Student: The target is the cell division protein FtsZ from Bacteroidales: MKNLFCSHTPSEENIKEVANELGLFQNVHLLACDINDVKVILNGATNYILVEGMGNGSGRLSNALEDAVIQCCGIAKGYNLFSADKLLLHIECNSVKPLLAEELEDVHTFMDMFEKEIHLITDMVVDNENLKGDTLIVRLLATNLALT

The starting minibinder is: SFKLKVEDYEGEEPLVLSEEEFEKLLKKAIKKAKKKGLLEKLSPDELAELLMEEIEKANKKFFEKYPEEIAEYVKEIIKALVKYPVKKAIEKAR

Here is the predicted structure of the unmutated complex.
């Protein structure tokens, strides 16, 4: 997946690109979103970002979220991720080491960092083909980030 | 706002929790908490438990097809995920 940043209102082609990078046309999802969810987030947005982060072992979800934030800082310089108003949170792991409910406390901690109430959509995918062991990937689609 | 869709790996009907259905079930859970006298001390965990009970009742067929261990895993995941919008709902009610 490639990271995306767009400082303009997204077109239908941008929406398709985001949906494609999220794997919405290709994978079976445990907690599924679809193209309409991507449209709900992107329609009328003044900007958006799509970033990926990765983690392994103990604290893998927190580490993946932190990695995604670092990626955001790298491609959307001057924009504040935590000023966003909508978020699609995508989590991907292998069924050999499935996500545990106690690991999701890291999501709750992460969501508390946002400056205002978020419209949250969650997607969870099992990828036994491309992920191995305890590797966990997150993808964040966020909109309407303020310039710092 | 919150929505959730959980796919059925056996290809049958998914569990779908639209934004409208989430709000409806959340209102039921809050009403149930009020009847139990928990209103002023309602924690996000307690409301999430009540909300999960309502989700389970509305989607009984989805959970019944799985072994108990798998069904409980999915319920614990959903409960953890709804905790954020539950926390926000409590903050607005106070």
């Amino acid at each position: 997946m490639k990271n995306l940043f767009c400082s303009h209102t997204p077109s239908e082609e941008n929406i398709k690109e985001v949906a494609n990078e999220l794997g919405l046309f290709q994978n079976v999802h445990l907690l599924a979103c679809d193209i309409n969810d991507v449209k709900v987030i992107l329609n009328g947005a003044t900007n958006y970002i799509l970033v990926e982060g990765m983690g392994n072992g103990s604290g893998r979800l927190s580490n993946a979220l932190e990695d995604a934030v670092i990626q955001c800082c790298g491609i959307a310089k001057g924009y504040n991720l935590f000023s966003a108003d909508k978020l699609l949170l995508h989590i991907e792991c292998n069924s050999v080491k499935p996500l545990l409910a106690e690991e999701l406390e890291d999501v709750h901690t992460f969501m508390d960092m946002f400056e205002k109430e978020i419209h949250l959509i969650t997607d969870m995918v099992v990828d036994n083909e491309n992920l191995k062991g305890d590797t966990l990937i997150v993808r964040l689609l966020a909109t309407n980030l303020a310039l710092t | 706002s919150f929505k959730l869709k959980v796919e059925d790996y056996e290809g049958e009907e998914p569990l779908v929790l639209s934004e409208e259905e989430f709000e409806k079930l959340l209102k039921k859970a809050i009403k149930k908490a009020k009847k139990k006298g928990l209103l002023e001390k309602l924690s996000p965990d307690e409301l999430a438990e009540l909300l999960m009970e309502e989700i389970e009742k509305a989607n009984k067929k989805f959970f019944e097809k799985y072994p108990e261990e798998i069904a409980e895993y999915v319920k614990e995941i959903i409960k953890a995920l709804v905790k954020y919008p539950v926390k926000k709902a409590i903050e607005k009610a106070r």

Tutor: All structures and binding outcomes here are computed predictions, not laboratory measurements.

Student: The first step is Ser1→Glu/Leu81→Pro/Lys87→Arg. Binder Ser1 touches target His119, Leu81 meets target Leu104 and Thr122, and Lys87 pairs with target Asp112. Should I worry about binding?

Tutor: Yes, it is predicted to worsen sharply, with no reliable pose. Proline probably disrupts the binder's third helix. The starting design remains the baseline.

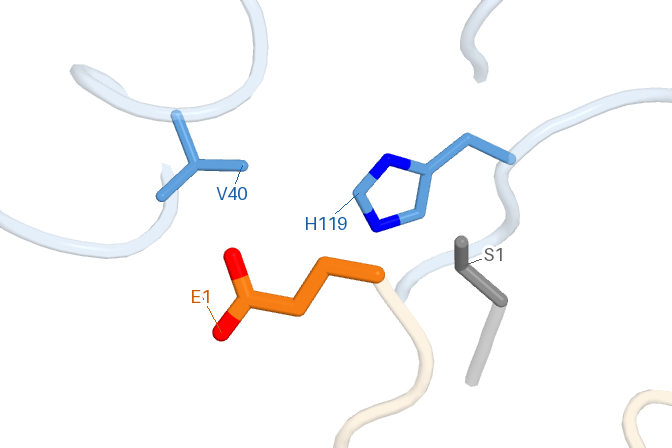
Ser1→Glu near target His119, with the old side chain gray, the new one orange and target residues blue. Only one of the repeated predictions is pictured each time, with dashes for its possible hydrogen bonds; some don't hold up in repeat predictions, and the text doesn't count them.

Student: Does Leu4→Tyr/Ile77→Trp/Tyr84→Trp make a weaker binder? The original residues rest against target Leu31, Leu104 and Met111, respectively.

Tutor: Yes, it is predicted to be weaker. Its placement is uncertain, but the larger rings may crowd these hydrophobic contacts.

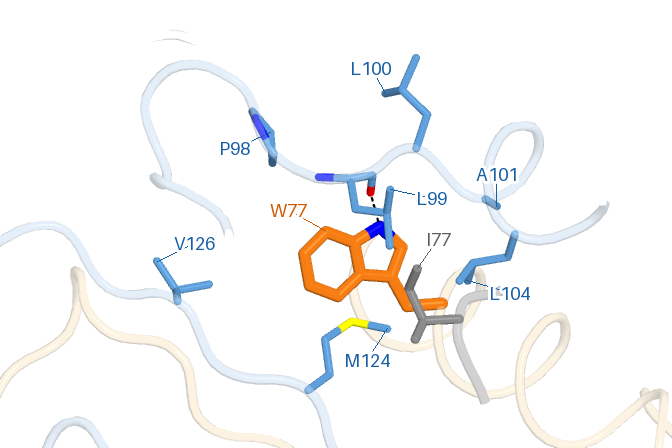
Ile77→Trp near target Ala101, Leu104 and Met124.

Student: How does Phe2→Ala/Val6→Ile/Glu7→Arg/Lys83→Met affect the favorability of binding? On the target, the first three touch Leu120, Leu31 and His29, respectively, while the lysine pairs with Glu105.

Tutor: Predicted favorability goes down. The new contacts are unclear, though losing an aromatic ring and a salt bridge could both contribute.

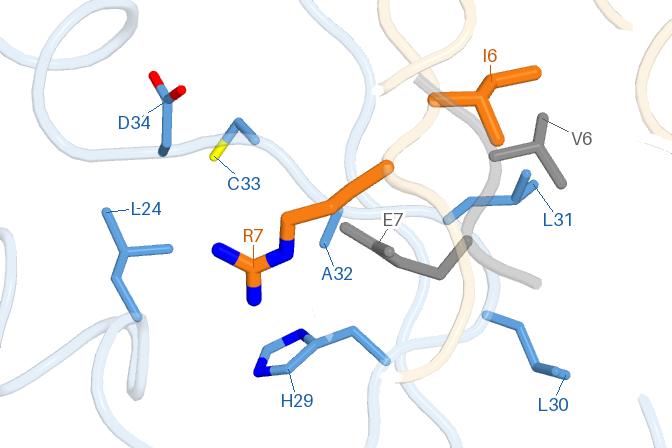
Glu7→Arg/Val6→Ile beside target His29, Leu30, Leu31 and Ala32.

Student: Phe2→Lys/Ile77→Asn/Tyr84→Arg/Val86→Ile replaces residues touching target Leu120, Leu104 and Met111, plus a valine without a lasting contact. True or false: it binds less well than the baseline.

Tutor: True, in the prediction. No dependable pose emerges, and polar side chains probably suit that greasy surface poorly.

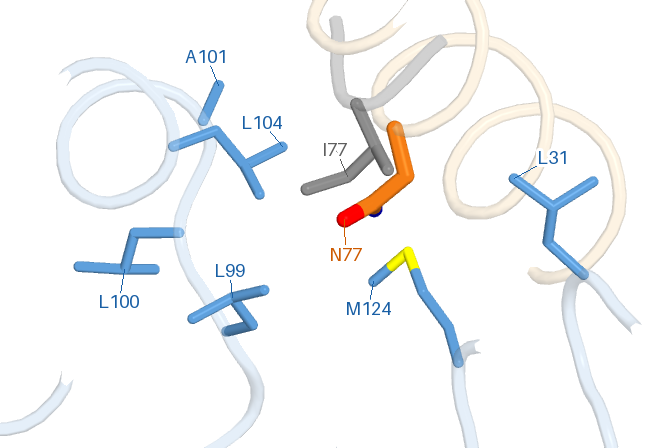
Ile77→Asn near target Leu104 and Met124.

Student: Is binding impaired by Tyr73→Lys/Ala80→Lys/Tyr84→Arg/Lys88→Arg? The originals contact target Leu99, Leu104, Met111 and Glu117, in that order.

Tutor: Yes, the predicted impairment is severe. The arrangement is unresolved, but burying charges against hydrophobic residues would likely be costly.

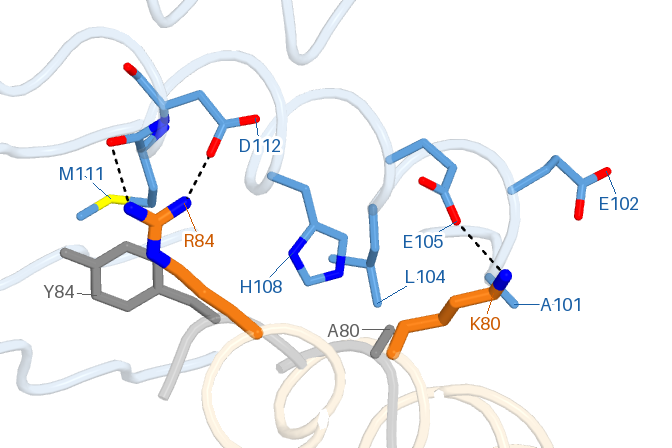
Tyr84→Arg/Ala80→Lys near target Leu104, His108 and Met111.

Student: Is Lys3→Glu/Val6→Ala/Tyr73→His/Lys88→Arg an improvement on the baseline? Binder Lys3 forms a salt bridge with target Asp37, and the others touch target Leu31, Leu99 and Glu117.

Tutor: No, it is a predicted setback, without a trustworthy pose. Glutamate may repel target Asp37, and the smaller alanine and histidine may pack less fully.

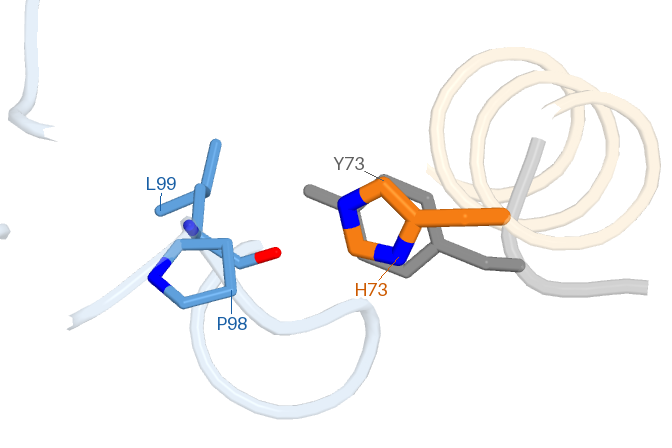
Tyr73→His beside target Pro98 and Leu99.

Student: Might Phe2→Tyr/Val6→Glu/Glu19→Leu/Tyr73→Leu wreck binding? The first two lie against target Leu120 and Leu31, binder Glu19 grazes target His119, and binder Tyr73 hydrogen-bonds to target Leu99's backbone.

Tutor: Yes, binding is predicted to worsen greatly. New contacts cannot be assigned, but leucine cannot supply tyrosine's hydrogen bond, and a charge at binder position 6 probably suits its nonpolar neighbors poorly.

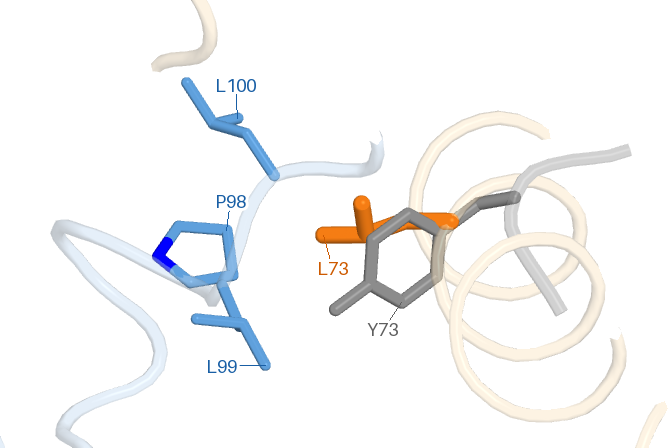
Tyr73→Leu near target Pro98, Leu99 and Leu100.

Student: Does Ser1→Met/Glu7→Met/Ala80→Phe/Tyr84→Ile weaken the binder? The originals touch target His119, His29, Leu104 and Met111, respectively, and binder Tyr84 also hydrogen-bonds to target Ile118's backbone.

Tutor: Yes, the modelled binding is weaker, with no settled pose. Phenylalanine may overfill alanine's space on the helix, and isoleucine's side chain cannot make that hydrogen bond.

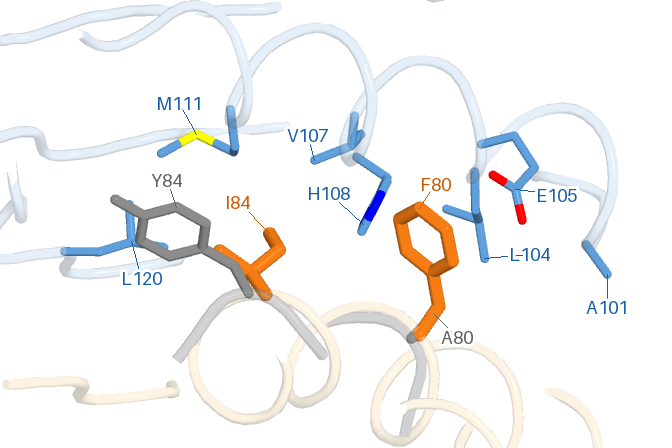
Tyr84→Ile/Ala80→Phe near target Leu104, Met111 and Leu120.

Student: What happens to the favorability of binding with Lys3→Phe/Glu7→Lys/Tyr73→Lys/Ala80→Lys? The existing residues meet target Asp37, His29, Leu99 and Leu104, respectively.

Tutor: Computed favorability drops steeply, and the binder's position is uncertain. Removing the salt bridge to target Asp37 and putting lysines against target Leu99 and Leu104 are plausible causes, though no single change can be blamed.

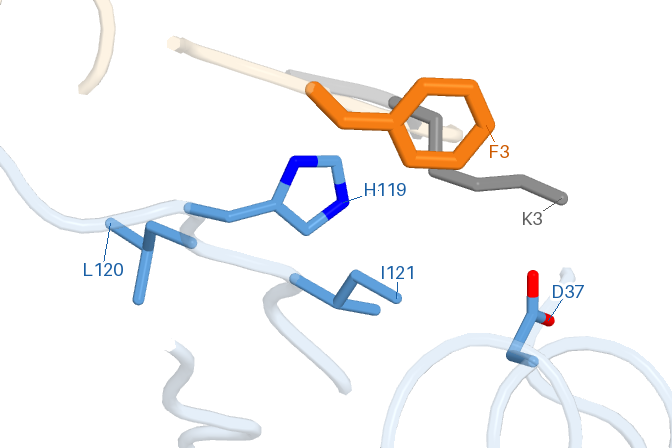
Lys3→Phe near target Asp37 and Ile121.

Student: In Lys3→Arg/Ile77→Phe/Ala80→Tyr/Leu81→Phe, the original lysine pairs with target Asp37, and the other three cluster around target Leu104. True or false: binding falls below the baseline.

Tutor: True, it is predicted to fall far below, leaving no convincing pose. Being hydrophobic is apparently not enough, as these aromatic rings may be too bulky together.

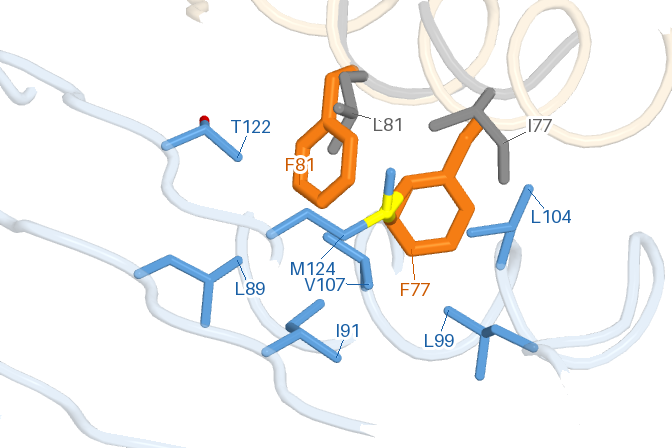
Ile77→Phe/Leu81→Phe near target Leu104, Thr122 and Met124.

Student: Is binding impaired by Ala80→Met/Lys83→Gln/Tyr84→Glu? It replaces partners of target Leu104, Glu105 and Met111.

Tutor: Yes, it is expected to be badly impaired. The geometry is uncertain, but giving up a salt bridge and exchanging aromatic packing for a negative charge could explain it.

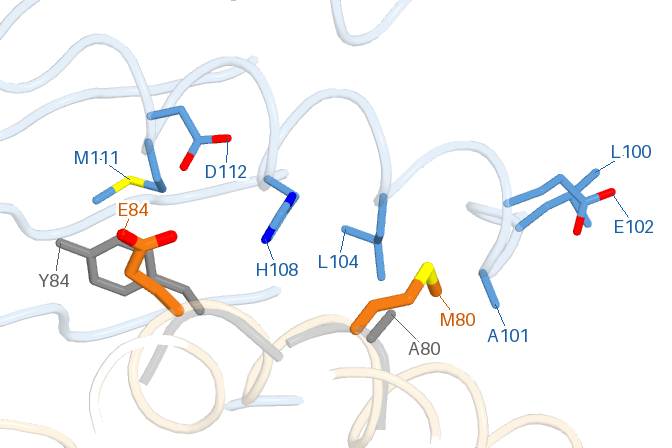
Ala80→Met/Tyr84→Glu laid onto the baseline pose, near target Leu104, His108 and Met111.

Student: Does Val6→Ile/Glu7→Lys/Lys41→Glu improve on the baseline? Binder Val6 touches target Leu30 and Leu31, Glu7 shares a backbone hydrogen bond with target Leu30, and Lys41, in a loop, has no consistent target partner.

Tutor: Yes, it is a predicted improvement and becomes the baseline. The binder shifts: its Ile6 meets target Val126, while its Lys7 bonds to that valine's backbone and forms a salt bridge with target Asp127. Binder Glu41 remains unengaged, and binder Tyr84 loses its hydrogen bond to target Ile118. The new strand pairing and matching charges probably outweigh such losses.

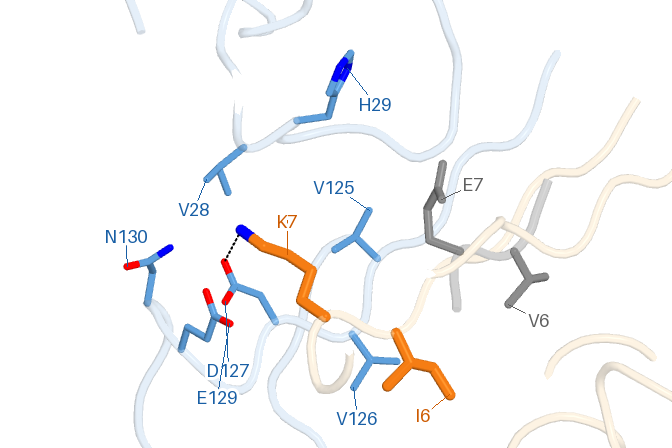
Glu7→Lys/Val6→Ile near target Val125, Val126 and Asp127, with the old binder laid onto the new pose.

Student: Should I worry about Ile70→Lys/Ala71→Val/Val74→Leu/Val82→Ile? None of these third-helix residues touches the target consistently.

Tutor: No, predicted binding is greatly enhanced, making this the baseline. Binder Lys70 forms a salt bridge with target Asp127, and Leu74 reaches target Val126, while the other two still lack steady contacts. The pose shifts again, pairing the backbones of binder Lys3 and target Leu120. Longer side chains plausibly extend the helix's contact surface, although no change is tested alone.

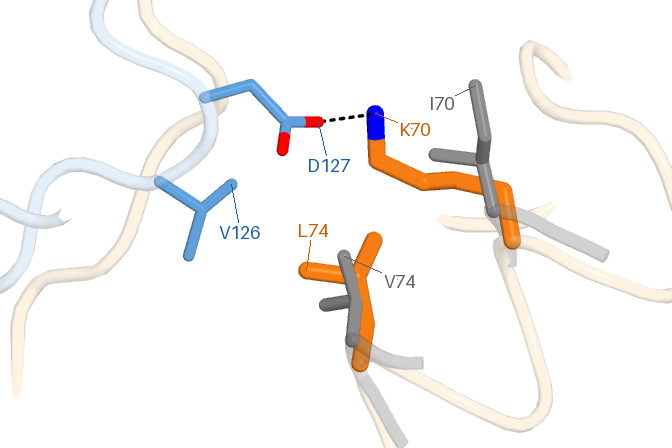
Ile70→Lys/Val74→Leu beside target Val126 and Asp127.

Student: Does Lys7→Leu/Glu10→Ser/Glu76→Leu make a weaker binder? Binder Lys7 now hydrogen-bonds to target His29's backbone, Glu10 lies near the like-charged target Glu129, and Glu76 skims target Ala101.

Tutor: Yes, it is weaker in the prediction, so the baseline stays. Binder Leu7 keeps the backbone pairing and touches target Leu30 and Leu31, but loses the bond to target His29. Binder Tyr9 also loses its backbone bond to target Val126. These losses may outweigh the relief from charge repulsion.

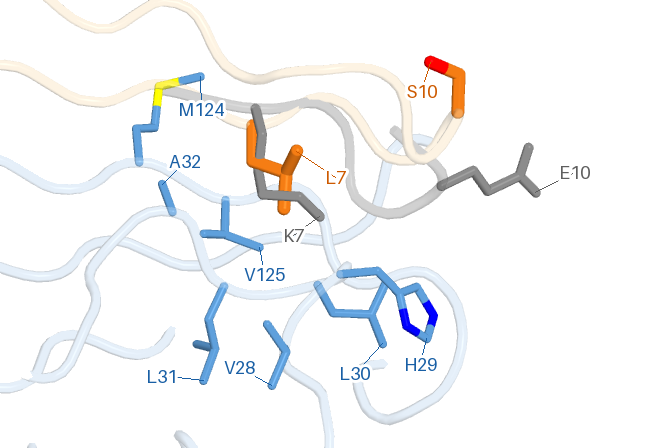
Lys7→Leu/Glu10→Ser near target His29, Leu30 and Leu31.

Student: How does Phe2→Leu/Gly11→Ser/Glu12→Arg/Ile77→Lys affect the favorability of binding? Binder Phe2 touches target Leu120, Gly11 brushes target His29, Glu12 has no regular partner, and Ile77 sits against target Leu104 and Met124.

Tutor: It is predicted to drop sharply. Binder Leu2 and Lys77 keep the same neighbors, Ser11 and Arg12 make no lasting contact, and Ser1 loses its hydrogen bond to target His119. Burying lysine's charge in a hydrophobic patch may contribute, though that change is not isolated.

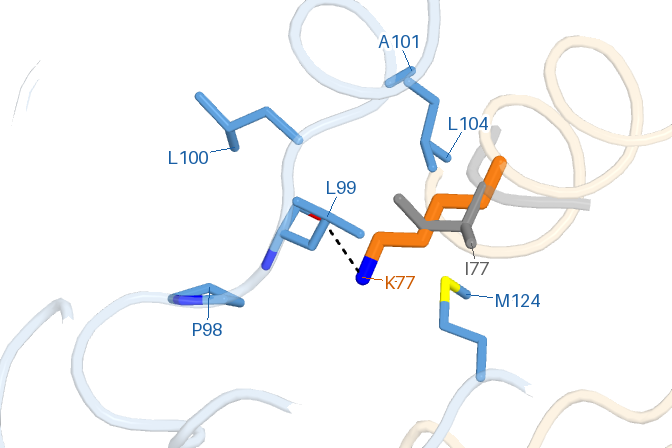
Ile77→Lys near target Leu104 and Met124.

Student: Which design is best overall?

Tutor: The one carrying Val6→Ile/Glu7→Lys/Lys41→Glu and Ile70→Lys/Ala71→Val/Val74→Leu/Val82→Ile, predicted to bind far better than the start: SFKLKIKDYEGEEPLVLSEEEFEKLLKKAIKKAKKKGLLEELSPDELAELLMEEIEKANKKFFEKYPEEKVEYLKEIIKALIKYPVKKAIEKAR

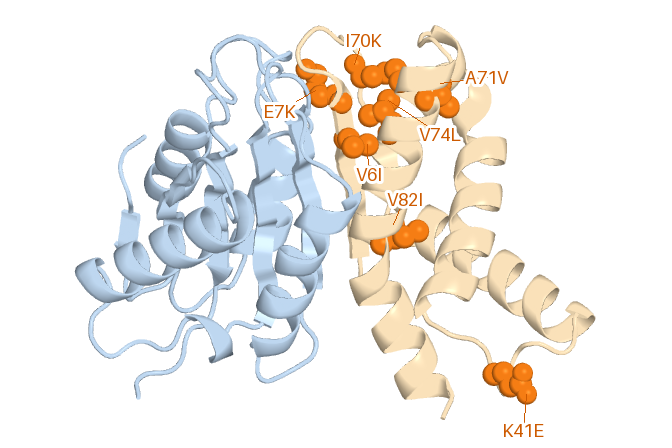
The final complex, with the target pale blue, the binder pale orange and side chains that differ from the start as orange spheres.

Student: What does this target want from a binder?

Tutor: The predictions favor a binder strand whose backbone pairs along target Leu120 to Val126. Its hydrophobic Phe2 and Ile6 cover target Leu120 and Met124, its Lys3 and Lys5 pair with target Asp37, and its Lys7 bonds to target His29's backbone.

They also favor a binder helix with aliphatic Leu74, Ile77 and Leu81, small Ala80, and aromatic Tyr73 and Tyr84, covering target Leu99, Leu104, Met111, Met124 and Val126. Around that patch, binder lysines 70, 83, 87 and 92 meet target Asp127, Glu105, Asp112 and Glu117.

Because the changes come in groups, individual roles are inferred, but the predictions argue against proline in that helix, charges on its hydrophobic face, and crowding positions 77, 80 and 81 with large rings.